# Mutations at the interface of an antibody Fv and the CheA HPt domain

A helical surface that places hydrophobic side chains near both acidic and basic ones poses a mixed chemical problem: a binder must cover the nonpolar area while compensating the polar groups it strips of water. Here that surface belongs to the HPt domain of the chemotaxis protein CheA from Borreliella burgdorferi, and the binder is an antibody Fv. All structures and effects on binding are computed, and none is measured.

Target sequence: MEILDLENEELLGVFFEEAQNLVDILEENIMSLEDDPNNSDTIDEIFRAAHTLKGSSASLDMMELSDFTHIVEDVFDAIRDGKVNINNDLVDLLLSSLDVIKEMLALR

Starting design: VH: QVQLQESGPGLVKPSQTLSLTCSFSGFSIDDTDVAHGWIRQPSGKGLEWLAHIYAYGATDYNPSLKSRLTISKDTSKNQVSLKITSVTAADTAVYFCARIEKEFDSIPSWGQGTLVTVSS VL: DIQMTQSTSSLSASVGDRVTITCRASQSISGWLNWYQQKPGKAVKLLIYWASRLQSGVPSRFSGSGSGTDYTLTISSLQQEDFATYFCQQGSDLPFTFGQGTKLEIK

Modelled complex:
Amino acid sequence: MEILDLENEELLGVFFEEAQNLVDILEENIMSLEDDPNNSDTIDEIFRAAHTLKGSSASLDMMELSDFTHIVEDVFDAIRDGKVNINNDLVDLLLSSLDVIKEMLALR
Amino acid sequence: QVQLQESGPGLVKPSQTLSLTCSFSGFSIDDTDVAHGWIRQPSGKGLEWLAHIYAYGATDYNPSLKSRLTISKDTSKNQVSLKITSVTAADTAVYFCARIEKEFDSIPSWGQGTLVTVSS
Amino acid sequence: DIQMTQSTSSLSASVGDRVTITCRASQSISGWLNWYQQKPGKAVKLLIYWASRLQSGVPSRFSGSGSGTDYTLTISSLQQEDFATYFCQQGSDLPFTFGQGTKLEIK
């Protein structure tokens, strides 16, 4: 029982390290959209990072994180399709939302 | 350099459990941003993704086979294993191990495959 | 599950020809589309990922394009070694699914 708990804690630690890296990628690329809002490579990087975090959090049954990153993925899919325009208000909202994600990751 | 080597039984009788092992070299199965798993191909048919396992131990399974599949890893041996219970002739296939790159959900590395035949 | 359809199961072409292989998804896969080459007795080889990015070590005569539900693989000048079966695969949603394959025969 205790050994299994320690192994689960170590495995979750690997996930949280990976998740923090993905959040850093999201933050850096979202910040860069303030200066270059139509950069398709940046938009694609955000989209892929959100997709990856959604998938990995769902695989661990972390559904609050998975649901949030699903929304981020949908927003950037709509941006790629030209249905949503990037502006400073959207960037600020996304960065504020990432702060909530960082808080969720820190509670683990 | 980077190599994926399947090991399997060749022949399995119906209703038994099929066990496969993949040995990886040139990288660690605990690398982040990747998963390791299995894909199969029945003779003359298409490819079917079965399962993969992450460095942190989470797993994803093809829902069509989920009740029969178990994927596991052994980090000390750098190996990933798959078990399929209650096999039938429909499980006869070439089985490939794979390294899945999660940024693109693409499969840049495949083993050469091992044939498993289910026959009485 | 997302179904991947390759409408052509077999193609014949000559060395030097331009060949196009198509793949359609049953719903938008938003660019999560990869192409593979399979030859008998060989490991499967990734050619194109993210719809249009060329995998390292793959000849530049291979290219990919498409968006939404419709994707293509193009071989600009067919070579003798390109005799193979080609598969598309979507990575948008689990389970990952593959097209049934297009066998390219070289005359």

Numbering is sequential along each chain, not by an antibody scheme. Binder residues are marked heavy-chain or light-chain, and all others belong to the target. Each trial modifies the running best and is compared with it.

## Heavy-chain D33N / light-chain W32Q

Heavy-chain Asp33 lies near the like-charged Glu18, while light-chain Trp32 rests against Phe47, Arg48 and His51. The predicted effect of replacing both is negative. Heavy-chain Asn33 makes a backbone hydrogen bond with Glu18, and light-chain Gln32 bonds to His51 and Glu73 but loses Arg48. Lost aromatic packing may outweigh the new bonds, though the two mutations cannot be separated.

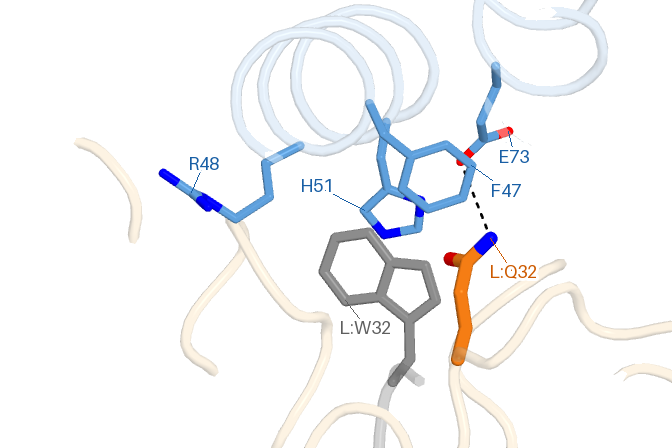
Light-chain W32Q, with the old side chain gray, the new one orange, and target Phe47, Arg48, His51 and Glu73 blue. Dashes in these pictures mark polar contacts in a single prediction; some don't hold up in repeat predictions, and the text doesn't count them.

## Heavy-chain A58Q / light-chain W32A

This trial lengthens heavy-chain Ala58, which touches Ser59 and Leu60, and removes the light-chain Trp32 ring from Phe47, Arg48 and His51. The predicted effect is about neutral. Both new residues only graze the target, but the pose shifts and heavy-chain Lys102 gains a salt bridge with Glu18, perhaps in compensation. The starting design stands.

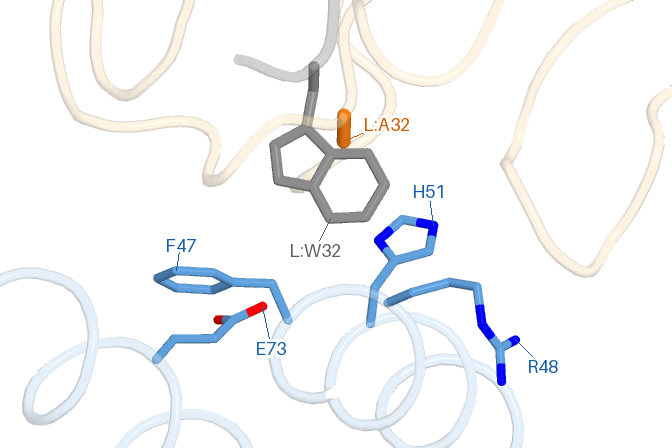
Light-chain W32A beside target Phe47, Arg48, His51 and Glu73.

## Heavy-chain A58S

Heavy-chain Ala58, the CDR-H2 residue against Ser59 and Leu60, becomes serine. With a positive predicted effect, this becomes the running best. Serine keeps both contacts and hydrogen-bonds to Ser59, while further bonds form elsewhere to Glu18, Lys54 and Gly55. A hydroxyl probably suits this polar edge of a hydrophobic patch because it adds little bulk.

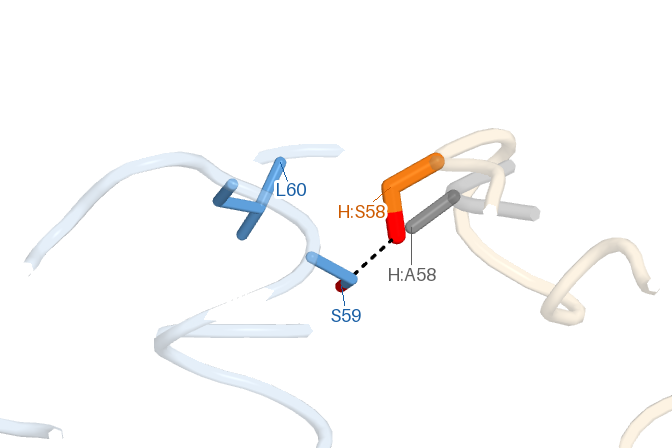
Heavy-chain A58S with target Ser59 and Leu60.

## Heavy-chain Y56M

Methionine replaces heavy-chain Tyr56, whose ring covers Leu11, Phe15 and Leu60. The prediction is essentially unchanged, and tyrosine stays. Methionine meets Val14 instead, while heavy-chain Ser58 takes up Leu11 and Phe15, which may offset the missing ring.

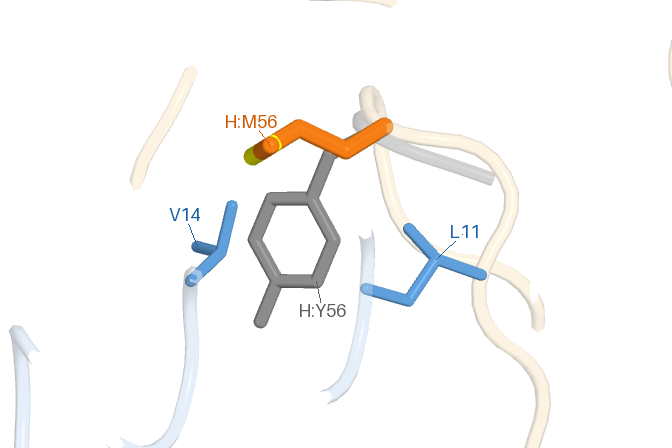
Heavy-chain Y56M near target Leu11 and Val14, with the old binder laid onto the new pose.

## Heavy-chain S58H / light-chain S30K

Two serines change: heavy-chain Ser58, at Ser59 and Leu60, and light-chain Ser30, which bonds to Asp77 and, through backbone, Arg80. Together they have a roughly neutral predicted effect and are not kept. Histidine preserves the Ser59 bond but leaves Leu60. Lysine forms a salt bridge with Asp74 yet approaches the positive Lys54, so gains and costs plausibly cancel.

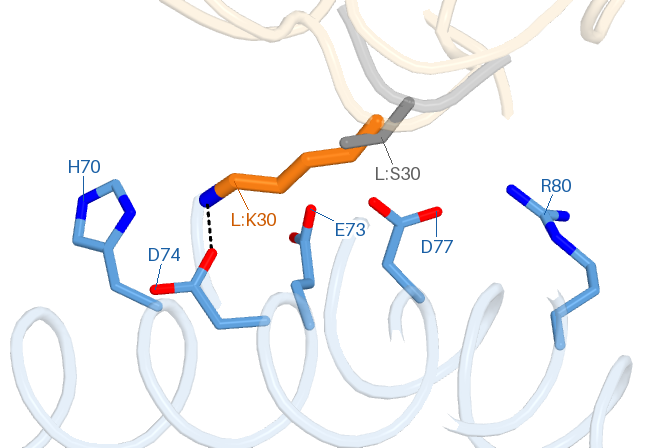
Light-chain S30K among target His70, Glu73, Asp74, Asp77 and Arg80.

## Heavy-chain Y56M / light-chain W50K

Heavy-chain Tyr56 lies on Leu11, Phe15 and Leu60, and light-chain Trp50, in CDR-L2, on Asp44 and Arg48. Replacing both has a strongly negative predicted effect. No reliable pose emerges, so new contacts cannot be read. Since methionine alone is tolerated, suspicion falls on putting lysine near Arg48 or on losing both rings at once.

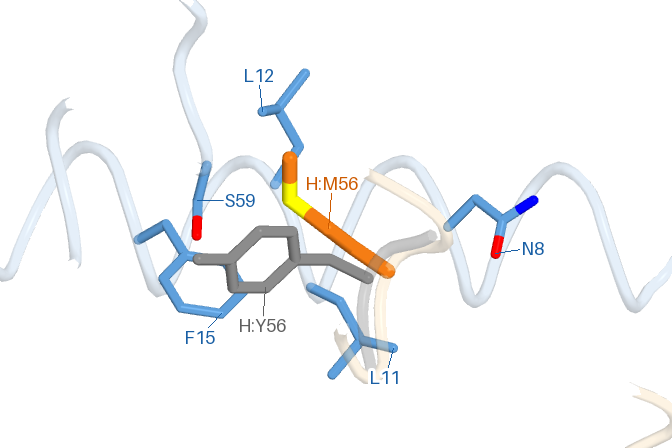
Heavy-chain Y56M with target Asn8, Leu11, Leu12, Phe15 and Ser59, the old binder overlaid on the new pose.

## Heavy-chain Y54R/E103Q

Heavy-chain Tyr54 bonds to the Gly55 backbone and touches Ser56 and Ser59, while heavy-chain Glu103 forms a salt bridge with Arg48. For this pair the predicted effect is negative. The arginine retains only Ser56, and the glutamine merely brushes Arg48 and Thr52. Either loss could be responsible.

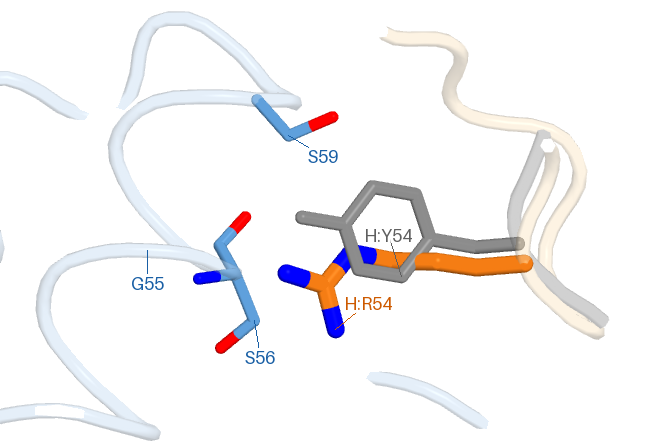
Heavy-chain Y54R beside target Gly55, Ser56 and Ser59.

## Heavy-chain Y56W / light-chain L94I

Heavy-chain Tyr56, on Leu11, Phe15 and Leu60, changes along with light-chain Leu94, which has no persistent target contact. The predicted effect is positive, and both mutations are carried forward. Tryptophan keeps the hydrophobic contacts and adds Ser56, while isoleucine still finds no steady partner. Light-chain Trp32 also gains a bond to Glu73. The broader ring may cover the patch better, although this trial does not isolate it.

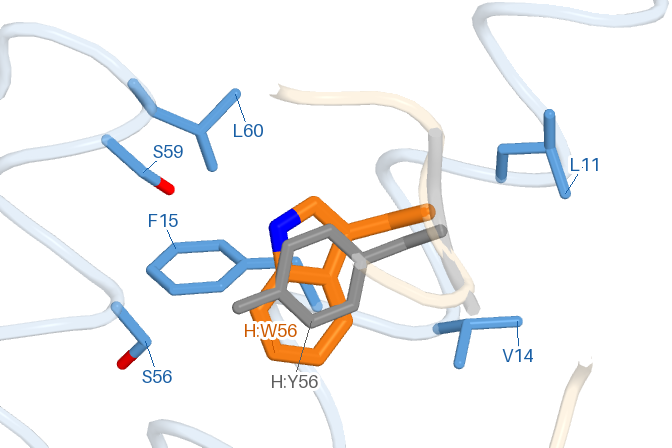
Heavy-chain Y56W with target Leu11, Val14, Phe15, Ser56, Ser59 and Leu60.

## Light-chain W32V

Valine replaces light-chain Trp32 of CDR-L1, which spans Phe47, Arg48 and His51 and bonds to Glu73. The mutation's predicted effect is negative. Valine keeps Phe47 and His51, but it appears too short to reach Arg48 and has no side-chain donor for Glu73.

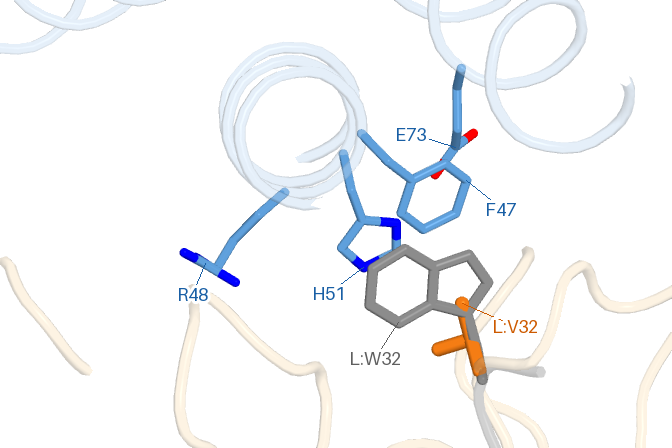
Light-chain W32V facing target Phe47, Arg48, His51 and Glu73.

## Heavy-chain W56Y

Heavy-chain Trp56, against Leu11, Phe15, Ser56 and Leu60, returns to tyrosine while light-chain Ile94 remains. A negative predicted effect follows. Tyrosine touches Leu11 and bonds to Ser56 but gives up Phe15 and Leu60. This supports tryptophan as the source of the earlier gain, probably through wider nonpolar coverage.

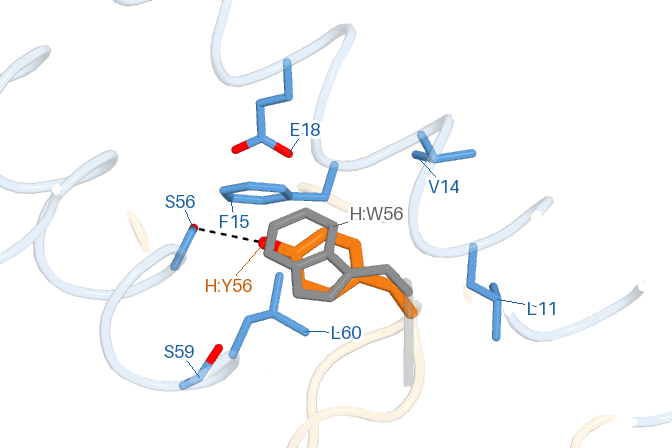
Heavy-chain W56Y with target Leu11, Val14, Phe15, Glu18, Ser56, Ser59 and Leu60.

## Heavy-chain D105H

In CDR-H3, heavy-chain Asp105 hydrogen-bonds to His51. The predicted effect of histidine here is large and negative. The bond survives and packing against His51 is added, so local contacts do not explain the result. The carboxylate may be the better partner, or the ring may displace the binder, since heavy-chain Trp56 loses Ser56 and Leu60.

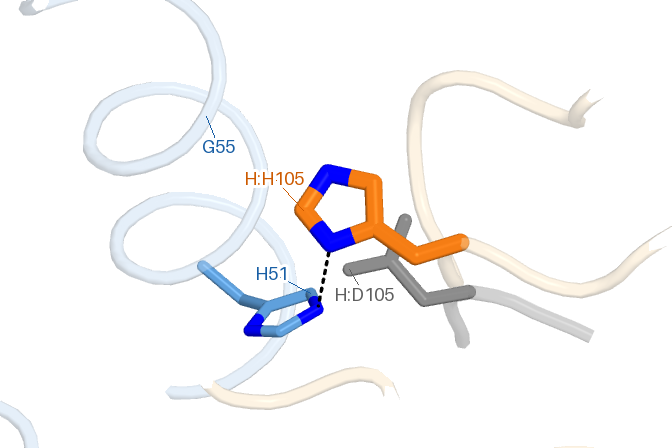
Heavy-chain D105H beside target His51 and Gly55.

## Light-chain G91A

A methyl group is added to light-chain Gly91, which makes a backbone hydrogen bond from CDR-L3 to His51. Here the predicted effect is negative. Alanine loses the bond and hardly meets His51, suggesting that the loop needs glycine's small size or conformational freedom.

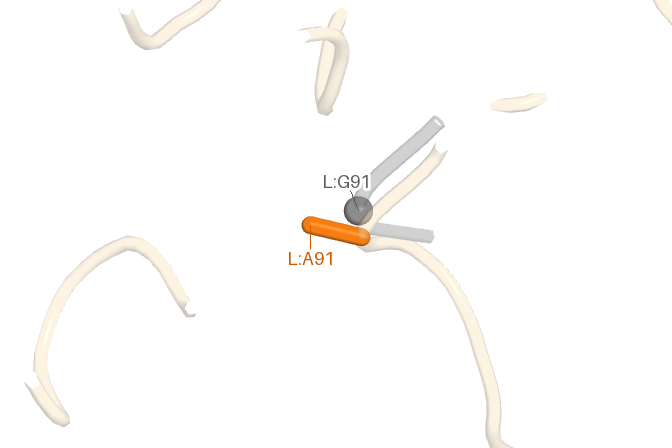
Light-chain G91A, with no target residue near enough to be drawn.

## Heavy-chain D60H / light-chain S30R

Heavy-chain Asp60 only skims Ser59, and light-chain Ser30 bonds to Asp77. Changing both yields a positive predicted effect and a new running best. Histidine bonds to the Gly55 backbone and lies against target Ala58 and Ser59. Arginine runs along Glu73 and Asp77, forms a salt bridge with Asp74, bonds to His70 and makes a backbone bond with Arg80. Its charge seems suited to this acidic cluster despite nearby Lys54, but neither mutation can be credited alone.

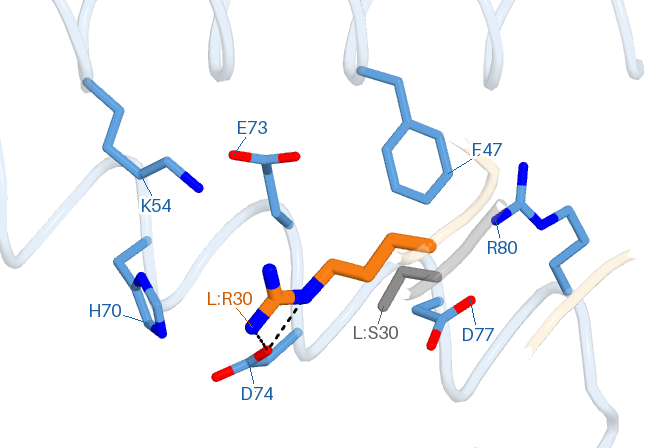
Light-chain S30R among target Phe47, Lys54, His70, Glu73, Asp74, Asp77 and Arg80.

## Heavy-chain S58Y

Tyrosine replaces heavy-chain Ser58, which bonds to Ser59 and touches Leu60. The predicted effect is sharply negative. The ring reaches target Glu2, Ala58 and Ser59, forfeiting both the bond and Leu60. Glutamine and histidine are tolerated here in paired mutations, so the likely problem is tyrosine's still greater, rigid bulk.

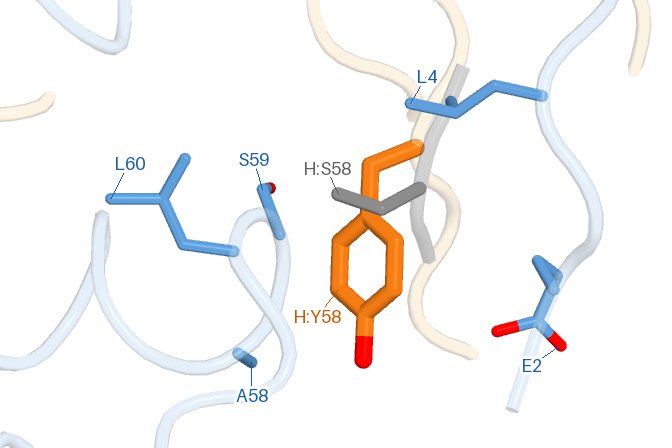
Heavy-chain S58Y with target Glu2, Leu4, Ala58, Ser59 and Leu60.

## Heavy-chain W56Y/H60N

Heavy-chain Trp56 now covers Leu11, Leu12, Phe15, Ser56 and Leu60, while heavy-chain His60 engages target Gly55, Ala58 and Ser59. Their replacement has a slightly negative predicted effect. Tyrosine keeps only Phe15 but bonds to Glu18, and asparagine retains Gly55 and Ser59. These polar contacts may soften the loss of packing.

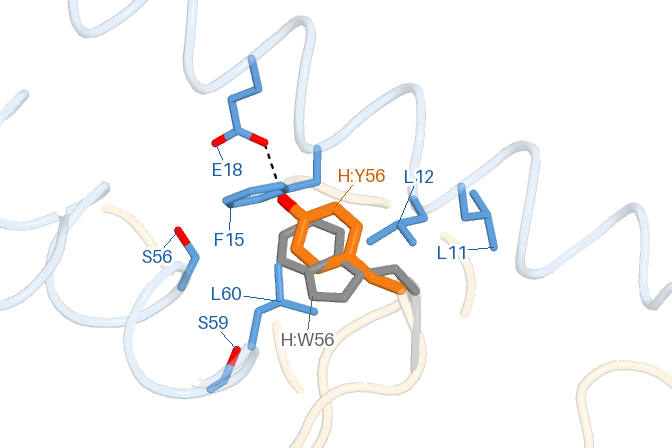
Heavy-chain W56Y beside target Leu11, Leu12, Phe15, Glu18, Ser56, Ser59 and Leu60.

## Heavy-chain E103N / light-chain W32Y

Heavy-chain Glu103 pairs with Arg48, and light-chain Trp32 contacts Phe47, Arg48, His51 and Glu73. The predicted effect is negative, though only slightly. Asparagine trades the salt bridge for hydrogen bonds to Arg48 and Thr52, while tyrosine rests on His51 and bonds to the Phe47 backbone. Each probably replaces part of what is removed.

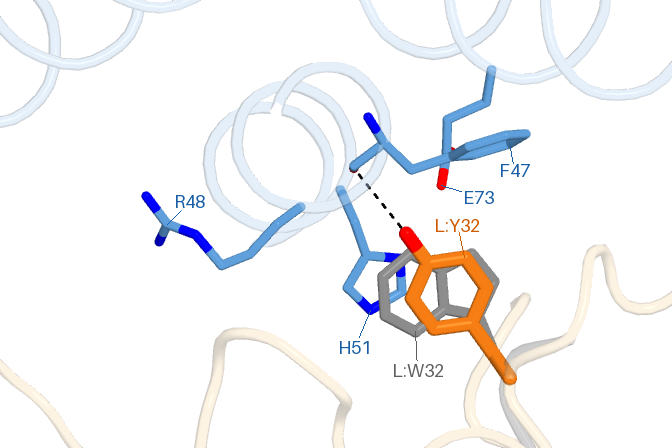
Light-chain W32Y with target Phe47, Arg48, His51 and Glu73.

## Heavy-chain Y56W/A58S/D60H / light-chain S30R/L94I

The best design overall combines these retained mutations, and their predicted effect relative to the start is strongly positive.

Final design: VH: QVQLQESGPGLVKPSQTLSLTCSFSGFSIDDTDVAHGWIRQPSGKGLEWLAHIYAWGSTHYNPSLKSRLTISKDTSKNQVSLKITSVTAADTAVYFCARIEKEFDSIPSWGQGTLVTVSS VL: DIQMTQSTSSLSASVGDRVTITCRASQSIRGWLNWYQQKPGKAVKLLIYWASRLQSGVPSRFSGSGSGTDYTLTISSLQQEDFATYFCQQGSDIPFTFGQGTKLEIK

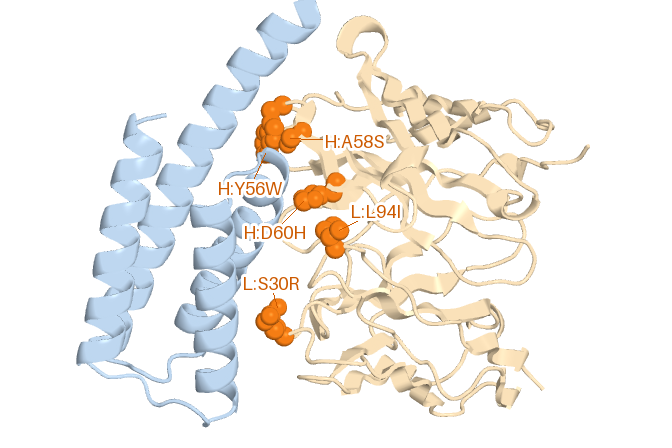
The whole final complex, with the target pale blue, the binder pale orange and side chains that differ from the start as orange spheres.

On the target's hydrophobic patch of Leu11, Leu12, Phe15 and Leu60, the predictions favor a broad aromatic side chain, heavy-chain Trp56, with a small hydrogen-bonding neighbor, heavy-chain Ser58, at Ser59. Around His51 they favor the carboxylate of heavy-chain Asp105, the unhindered backbone of light-chain Gly91 and the indole of light-chain Trp32, although a shifted pose can absorb the loss of that ring.

Paired mutations give less direct support to light-chain Arg30 at the acidic cluster around Asp74, to heavy-chain Tyr54 and His60 along Gly55 to Ser59, and to heavy-chain Glu103 and light-chain Trp50 at Arg48. The predictions weigh most heavily against tyrosine at heavy-chain position 58, histidine at heavy-chain position 105, and the combination of heavy-chain Met56 with light-chain Lys50. Overall, they favor adding polar contacts in ways that preserve the aromatic packing of both chains.